The target is a DNA methyltransferase from Pseudomonadota.

Target sequence: MRDHAKTTFARQLRRAMTPAEHHLWARLRQRQLGGCRFRRQHPLGPYIVDFACLEKHLVVEVDGSGHLDSVADVGRDDWLRQHGFTVVRCWNHDVLDRTELVLEVILGALG

Starting minibinder sequence: MSRYERLESVEVRPDWTVRLVLYRDRRTGEFEGAGITERAGRRELLRLLPELIEALEALARRRPDLREAVEVGIRDARRLEREMRRRLAQ

Predicted complex (target, then binder):
């Protein structure tokens, strides 16, 4: 019954953001950082990214948990690179404990 | 005024940009390193971290005034390396 054309995205959209993702989004939304429009849980090609500023070809990923180096991870990284995206990766504890530093890193990447 | 002063950055590989930026916290005077990956994937970041550390050591030789900040950057890079290796083992 739940299987429709957007089943993968619907499942992903039902995931709650982590506390770190919520914390960072509160600082990115509504053009708060450098006047740039960020979107959360944004479809980008065949993938979903944590945060994206499409105007600057910037993706921000919060790495809190999970496994590295699956075949899907390699394909995703290659796709983003091929399409000109810059990826800023932030760790969960840095987002929560050193928030202003994380924002400075993102702001520098927007520039 | 921004809380963090950017001091220097170190980059590895033009086709696989891995960058670490050294900051000073203006409120405390403490140094901080923030590792970023601009165009490299997670596997490539782990593979390039030793080269990043070597580049940080070279920076400290070129700029002795930044030695303390560089040592913080190296500790941050090594922490990142350990975290990523742990994830690979899972």
């Amino acid at each position: 019954m739940r299987d429709h054309a957007k089943t993968t995205f619907a499942r992903q959209l039902r995931r709650a953001m982590t506390p770190a993702e919520h914390h960072l989004w509160a600082r990115l939304r509504q053009r708060q950082l450098g006047g740039c429009r960020f979107r959360r849980q944004h479809p980008l090609g065949p993938y979903i990214v944590d945060f994206a500023c499409l105007e600057k070809h910037l993706v921000v990923e919060v790495d809190g948990s999970g496994h590295l180096d699956s075949v899907a991870d390699v394909g995703r990284d290659d796709w983003l690179r091929q399409h000109g995206f810059t990826v800023v990766r932030c760790w969960n504890h840095d987002v929560l404990d050193r928030t202003e530093l994380v924002l400075e890193v993102i702001l520098g990447a927007l520039g | 005024m921004s809380r963090y002063e950017r001091l220097e950055s170190v980059e590895v590989r033009p086709d696989w940009t891995v960058r670490l930026v050294l900051y000073r916290d203006r409120r405390t005077g403490e140094f901080e390193g923030a590792g970023i990956t601009e165009r490299a994937g997670r596997r490539e970041l782990l593979r390039l971290l030793p080269e990043l550390i070597e580049a940080l050591e070279a920076l400290a030789r070129r700029r002795p005034d930044l030695r303390e900040a560089v040592e913080v950057g190296i500790r941050d890079a090594r922490r990142l390396e350990r975290e990523m290796r742990r994830r690979l083992a899972q």

All structures and effects on binding described here are computed, and none has been tested by experiment.

With E38T, predicted binding holds about steady. In this binder strand, glutamate rests against target T86 and forms a backbone hydrogen bond with target V87. Threonine keeps the bond and leans on V87 instead. Backbone pairing does not require a particular side chain, which may explain the tolerance. The parent sequence keeps E38.

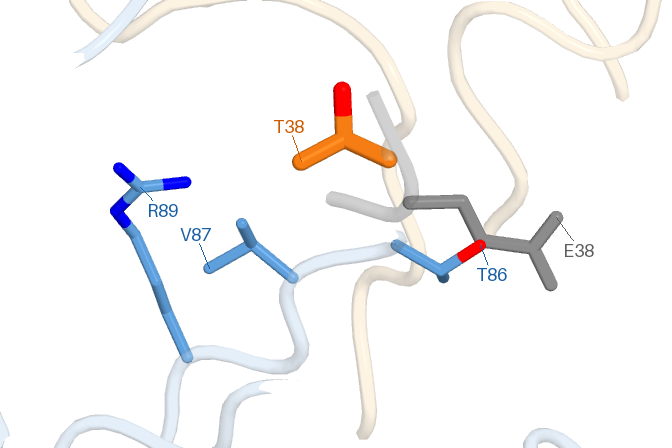
E38T near target T86, V87 and R89, with the old side chain gray, the new one orange and target residues blue. Dashes in these pictures mark polar contacts in a single prediction; the text goes by what most predictions agree on, which may be fewer bonds.

After D76N, the predicted affinity is higher. The aspartate, in the binder's second helix, only grazes target R98. The binder repositions, and asparagine lies against target W91 and H93 while hydrogen bonding to H93 and D94. A neutral amide can donate hydrogen bonds and probably suits the acidic D94 better than another carboxylate. Elsewhere, binder L20 reaches target W91 and the backbone of binder G35 bonds to target D94. D76N enters the parent sequence.

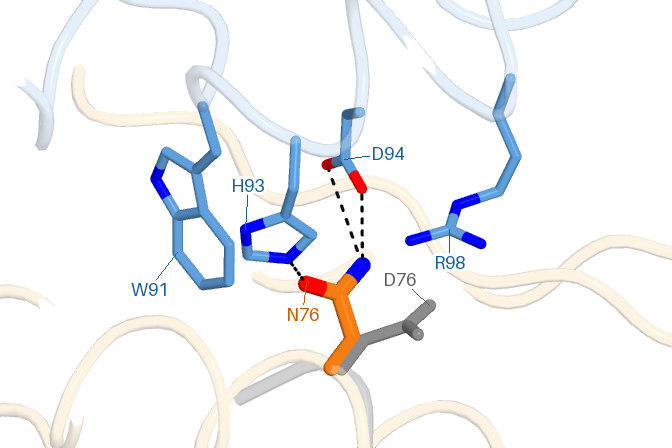
D76N with target W91, H93, D94 and R98, the old binder overlaid on the new pose.

If W16E, G33S and R42P are made together, the variant is expected to outperform the parent sequence. Binder loop position 16 has no lasting target contact before or after. At loop position 33, glycine's glancing contacts give way to a backbone hydrogen bond with target R98. Proline in the first helix gives up the arginine's salt bridges to target D63 and D73, so these are evidently dispensable in this combination. No substitution can be credited alone, and all three are carried forward.

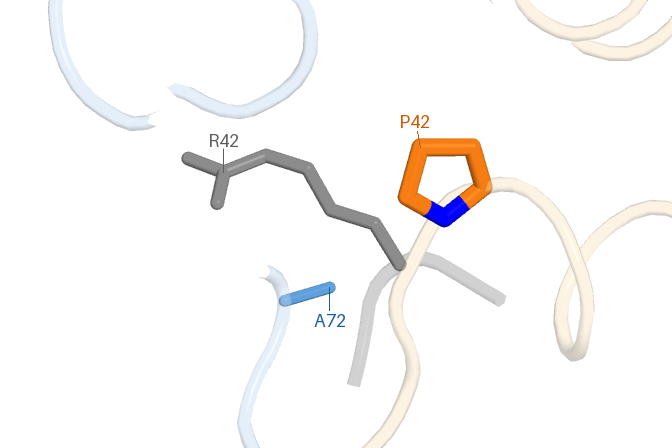
R42P near target A72, the old binder overlaid on the new pose.

Against the target, the S33Y variant is predicted to perform far worse than the parent sequence. Serine's backbone bonds to target R98, whereas with tyrosine no reliable binding arrangement emerges. The binder loop may lack room for an aromatic ring, though there are no dependable new contacts to confirm this. S33 stays.

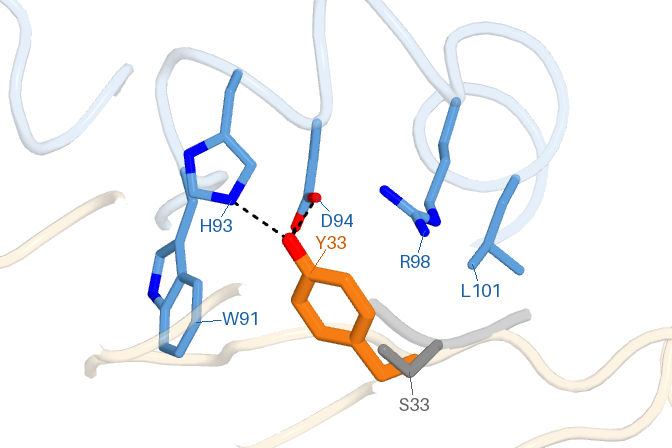
S33Y with target W91, H93, D94, R98 and L101.

Modeled binding worsens sharply with G35I. The glycine in this binder loop hydrogen bonds to target D94 through its backbone, and the isoleucine variant cannot be placed on the target with confidence. Glycine permits close approach and unusual backbone angles, either of which a branched side chain could prevent. The substitution is dropped.

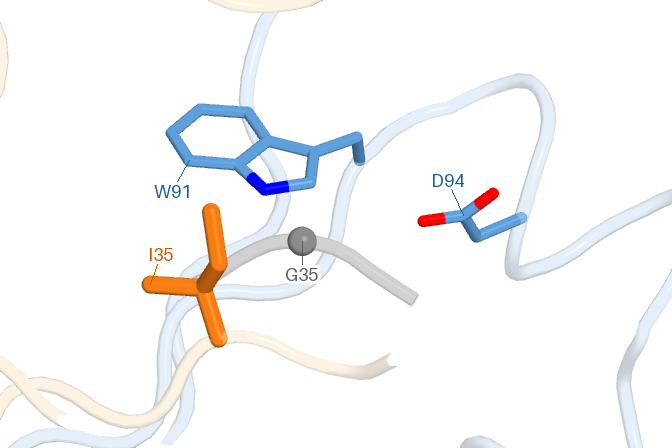
G35I beside target W91 and D94.

After G35Y, T37W and E38Y, the computed affinity is much lower. Binder Y35 contacts target W91, L101 and V105 and bonds to D94. On the adjoining binder strand, W37 covers target V88, V105, G108 and A109 but loses threonine's backbone pairing with R89 and hydrogen bond to W91. Binder Y38 trades a salt bridge with target R81 for contacts with V87 and R89. The binder moves, and its S33 releases target R98. The added hydrophobic contact apparently fails to repay the disruption, and the parent sequence stands.

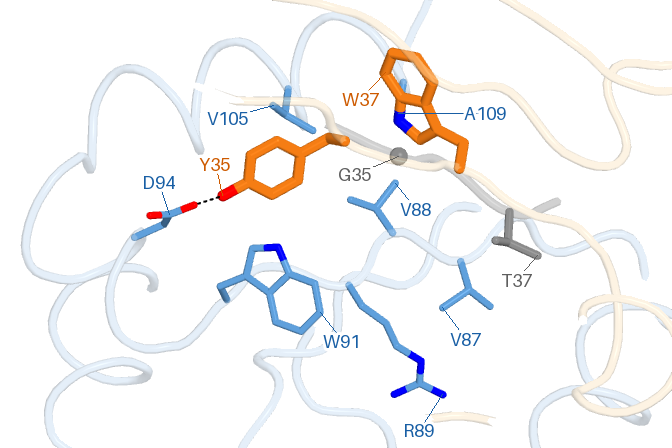
G35Y and T37W with target V87, V88, R89, W91, D94, V105 and A109, the old binder overlaid on the new pose.

If L45Y is introduced, the variant is expected to roughly match the parent sequence. Leucine in the binder's first helix just brushes target D63, and tyrosine brushes D63 and W91. Neither engages firmly, which suggests a peripheral position with room to spare. L45 is retained.

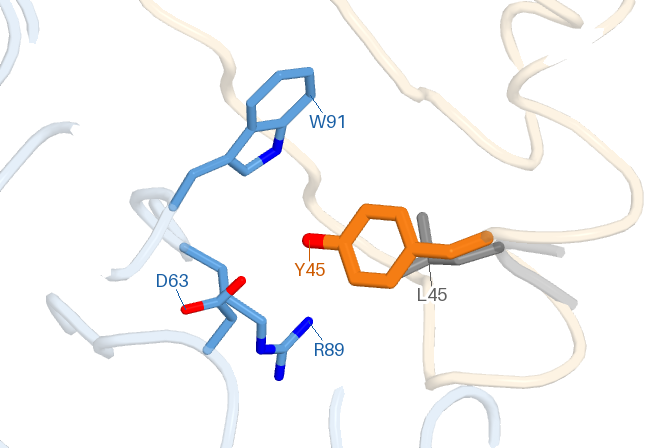
L45Y near target D63, R89 and W91.

The variant with Y4M, R79Y and E83T performs far worse than the parent sequence in the predictions. In the binder's first strand, methionine keeps tyrosine's contact with target L101 but exchanges E100 for E104. In the second helix, Y79 still touches target H93 but cannot form arginine's salt bridge to D97, while position 83 stays clear of the target. Losing the charge pair or the aromatic ring at position 4 could be costly, but the effects cannot be separated. None is kept.

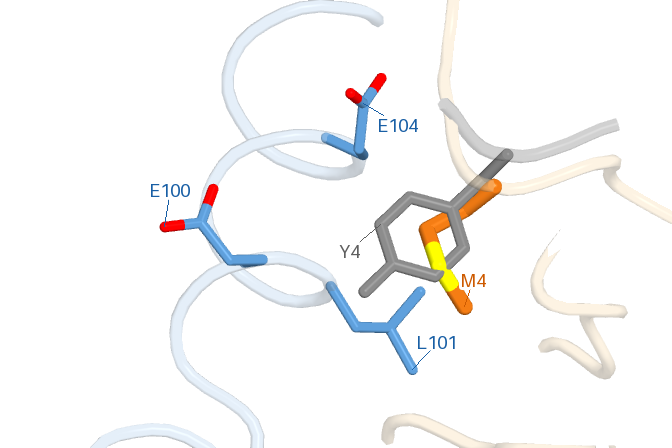
Y4M with target E100, L101 and E104.

Predicted binding deteriorates greatly with G35F. In place of the binder glycine's backbone bond to target D94, phenylalanine yields no trustworthy complex. An aromatic side chain thus fares as poorly as the branched isoleucine, strengthening the inference that this position needs to stay very small. G35 remains.

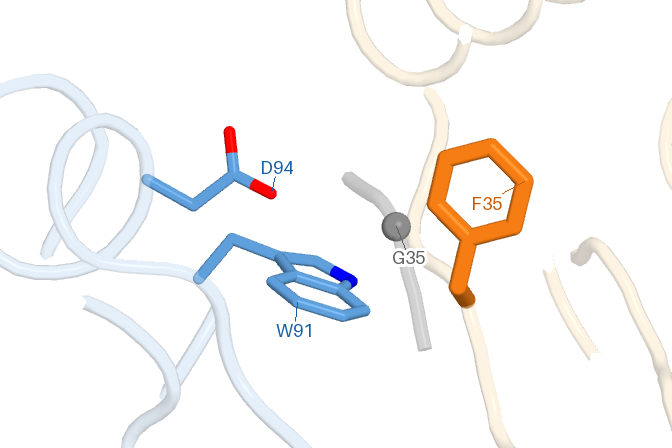
G35F beside target W91 and D94.

After E68P, the predicted affinity is much higher. Neither residue at this position in the binder's second helix makes a sustained target contact, yet the binder settles differently. Its I36 pairs backbone to backbone with target R89, and its Y23 lies against target E104 and V105. In exchange, binder L20, E32 and G35 give up their respective packing against target W91, packing against R98 and bond to D94. Proline restricts the backbone and may favor this arrangement indirectly. E68P joins the parent sequence.

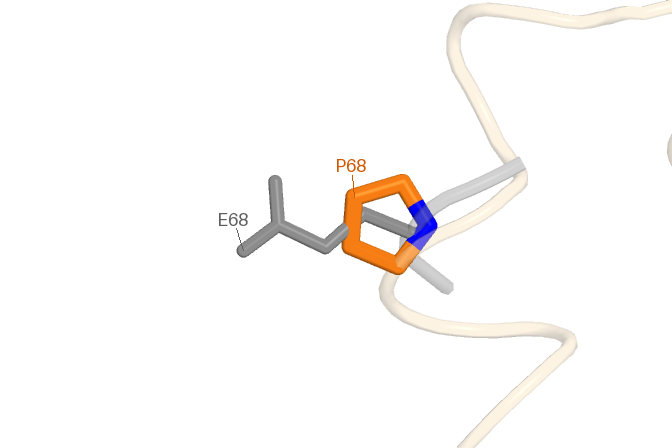
E68P, with no target residue close enough to draw and the old binder overlaid on the new pose.

If S33T is made, the parent sequence is expected to remain by far the better binder. Threonine preserves serine's backbone bond to target R98, but the binder slips toward its earlier arrangement. The L20, E32 and G35 contacts return, while binder I36 unpairs from target R89 and binder Y23 leaves target E104. Even an added methyl group seems enough to disturb how this loop sits. Serine is kept.

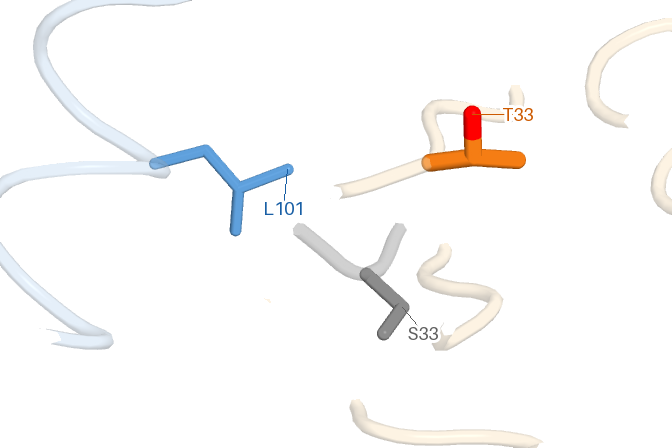
S33T near target L101.

Against the target, the variant with S33I, T37I and A40R is predicted to perform worse than the parent sequence. Binder I33 keeps the backbone bond to target R98, and strand position 37 switches from target V88 to V105. Binder loop position 40, formerly only skimming target R81, now sets a positive charge against it. Binder R87 also loses its salt bridge to target D77. Charge repulsion and extra bulk at position 33 are both plausible costs. The variant is set aside.

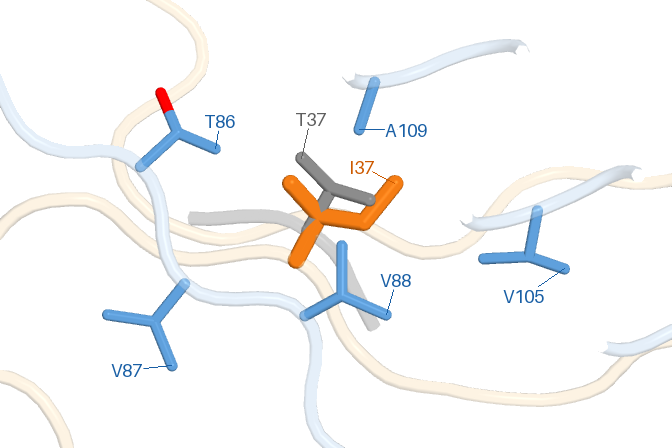
T37I with target T86, V87, V88, V105 and A109.

Modeled binding is much weaker with R19E, T37S and A40L. Binder positions 19, in the second strand, and 40 make only marginal contacts before and after. Binder S37 leaves target V88, hydrogen bonds to D63 and W91, and pairs with the backbone of R89 in place of binder I36. Binder S2 and Y23 both lose target E104. The new bonds therefore seem to come with a less favorable strand alignment. The parent sequence is unchanged.

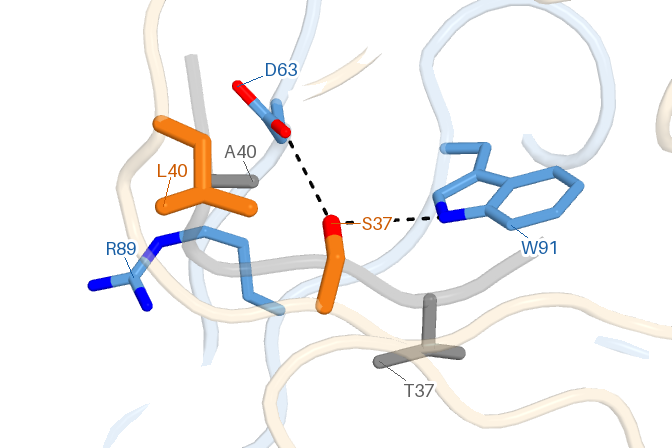
T37S and A40L with target D63, R89 and W91, the old binder overlaid on the new pose.

After A34I, E38M and R67A, the computed affinity is far lower. Isoleucine in the binder loop touches target D94 and L101, as alanine does, and helix position 67 remains away from the target. Binder M38 loses glutamate's backbone pairing with target V87 and salt bridge to R89, bonding through its backbone to R81 instead. Binder I36 also unpairs from target R89. Disrupted strand pairing is a likely cost, although the responsible substitution is uncertain. All three are discarded.

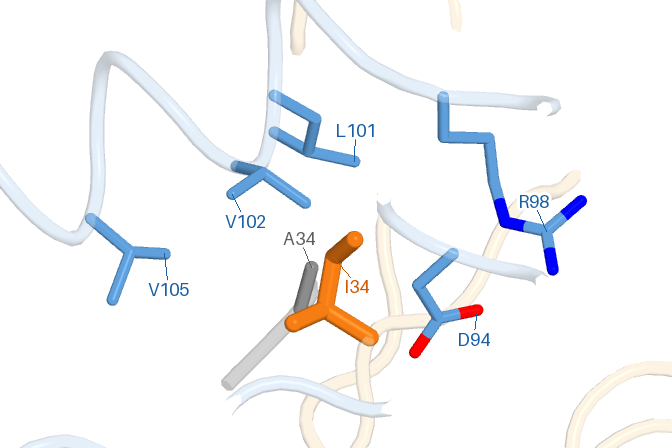
A34I with target D94, R98, L101, V102 and V105.

If N76T, L88M and Q90S are combined, the variant is expected to fall far short of the parent sequence. In the binder's second helix, T76 keeps asparagine's contact with target W91 and adds a hydrogen bond to R98, while position 88 moves from target V74 to L68. At the binder's tail, the shorter serine loses glutamine's contacts with target S70 and V71. Binder I36 and Y23 again lose their hold on target R89, E104 and V105, which may outweigh the new bond. These substitutions are not adopted.

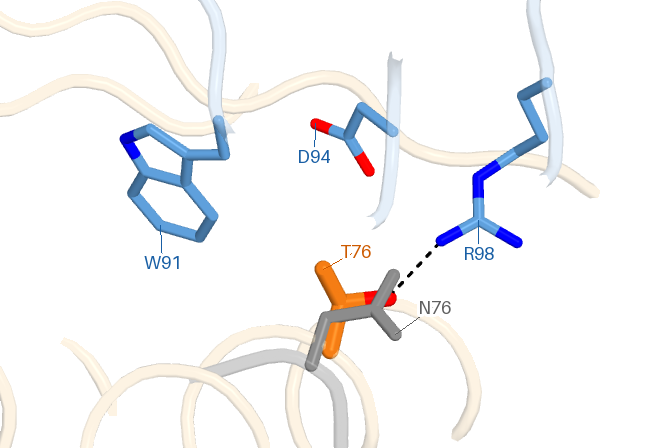
N76T with target W91, D94 and R98, the old binder overlaid on the new pose.

The variant with G35I, A40R and N76M is predicted to perform far worse than the parent sequence. Binder position 35 only grazes the target with either residue, R40 gains a backbone bond to target D77, and M76 loses asparagine's contact with target W91. The binder shifts, separating its A34, I36 and T37 from target L101, R89 and V88, respectively. The result fits the earlier intolerance of bulk at position 35, though the other substitutions may contribute. The parent sequence is retained.

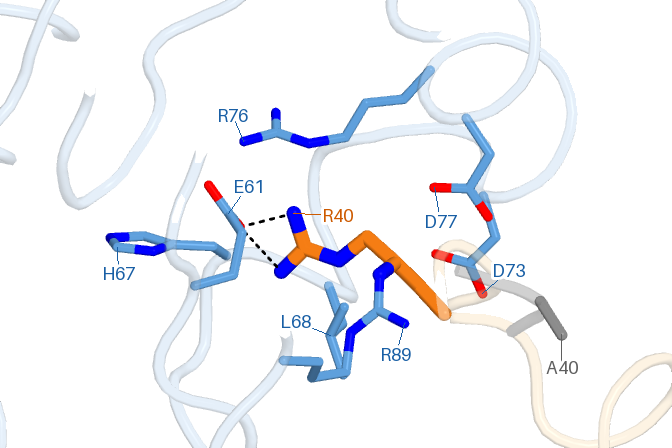
A40R with target D73, R76, D77 and R89, the old binder overlaid on the new pose.

The best design overall carries W16E, G33S, R42P, E68P and D76N. It has a confidently modeled interface and is predicted to bind far better than the starting design.

Final sequence: MSRYERLESVEVRPDETVRLVLYRDRRTGEFESAGITERAGPRELLRLLPELIEALEALARRRPDLRPAVEVGIRNARRLEREMRRRLAQ

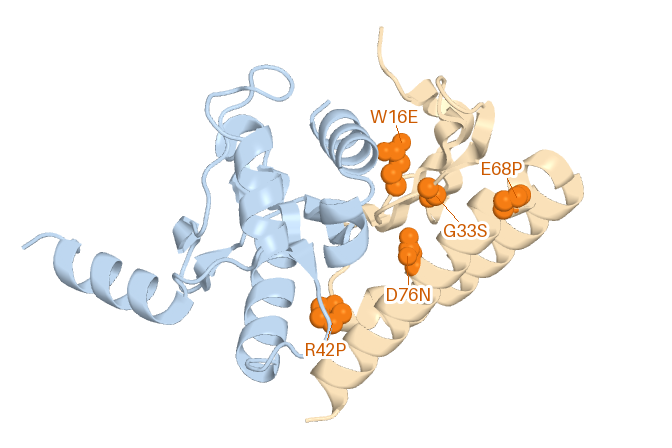
The final complex, with the target pale blue, the binder pale orange and side chains that differ from the start shown as orange spheres.

The predictions favor a binder that pairs its backbone with the target's strand, here through binder I36 to target R89 and binder E38 to target V87, with T37 resting on V88 between them. E38 also offers target R89 a complementary charge, although threonine is tolerated at this position in the starting design. The adjoining binder loop does best with small residues: serine at 33, alanine at 34 and glycine at 35.

Around this core, the favored design lays the aromatic rings of binder Y4 and Y23 on the target helix bearing L101, E104 and V105. It surrounds target W91 with binder I36, R79, L80 and N76, where a neutral amide is preferred to aspartate. Binder E32 pairs with target R98, and binder R43 and R87 with the acidic patch of target D63, D73, D77 and D78, though most of these side chains are not tested individually. Proline at binder position 68 appears to help without touching the target.

The predictions argue against enlarging binder positions 33 and 35 and, less certainly, against placing a positive charge beside target R81. Above all, they disfavor gaining local contacts at the expense of the strand alignment.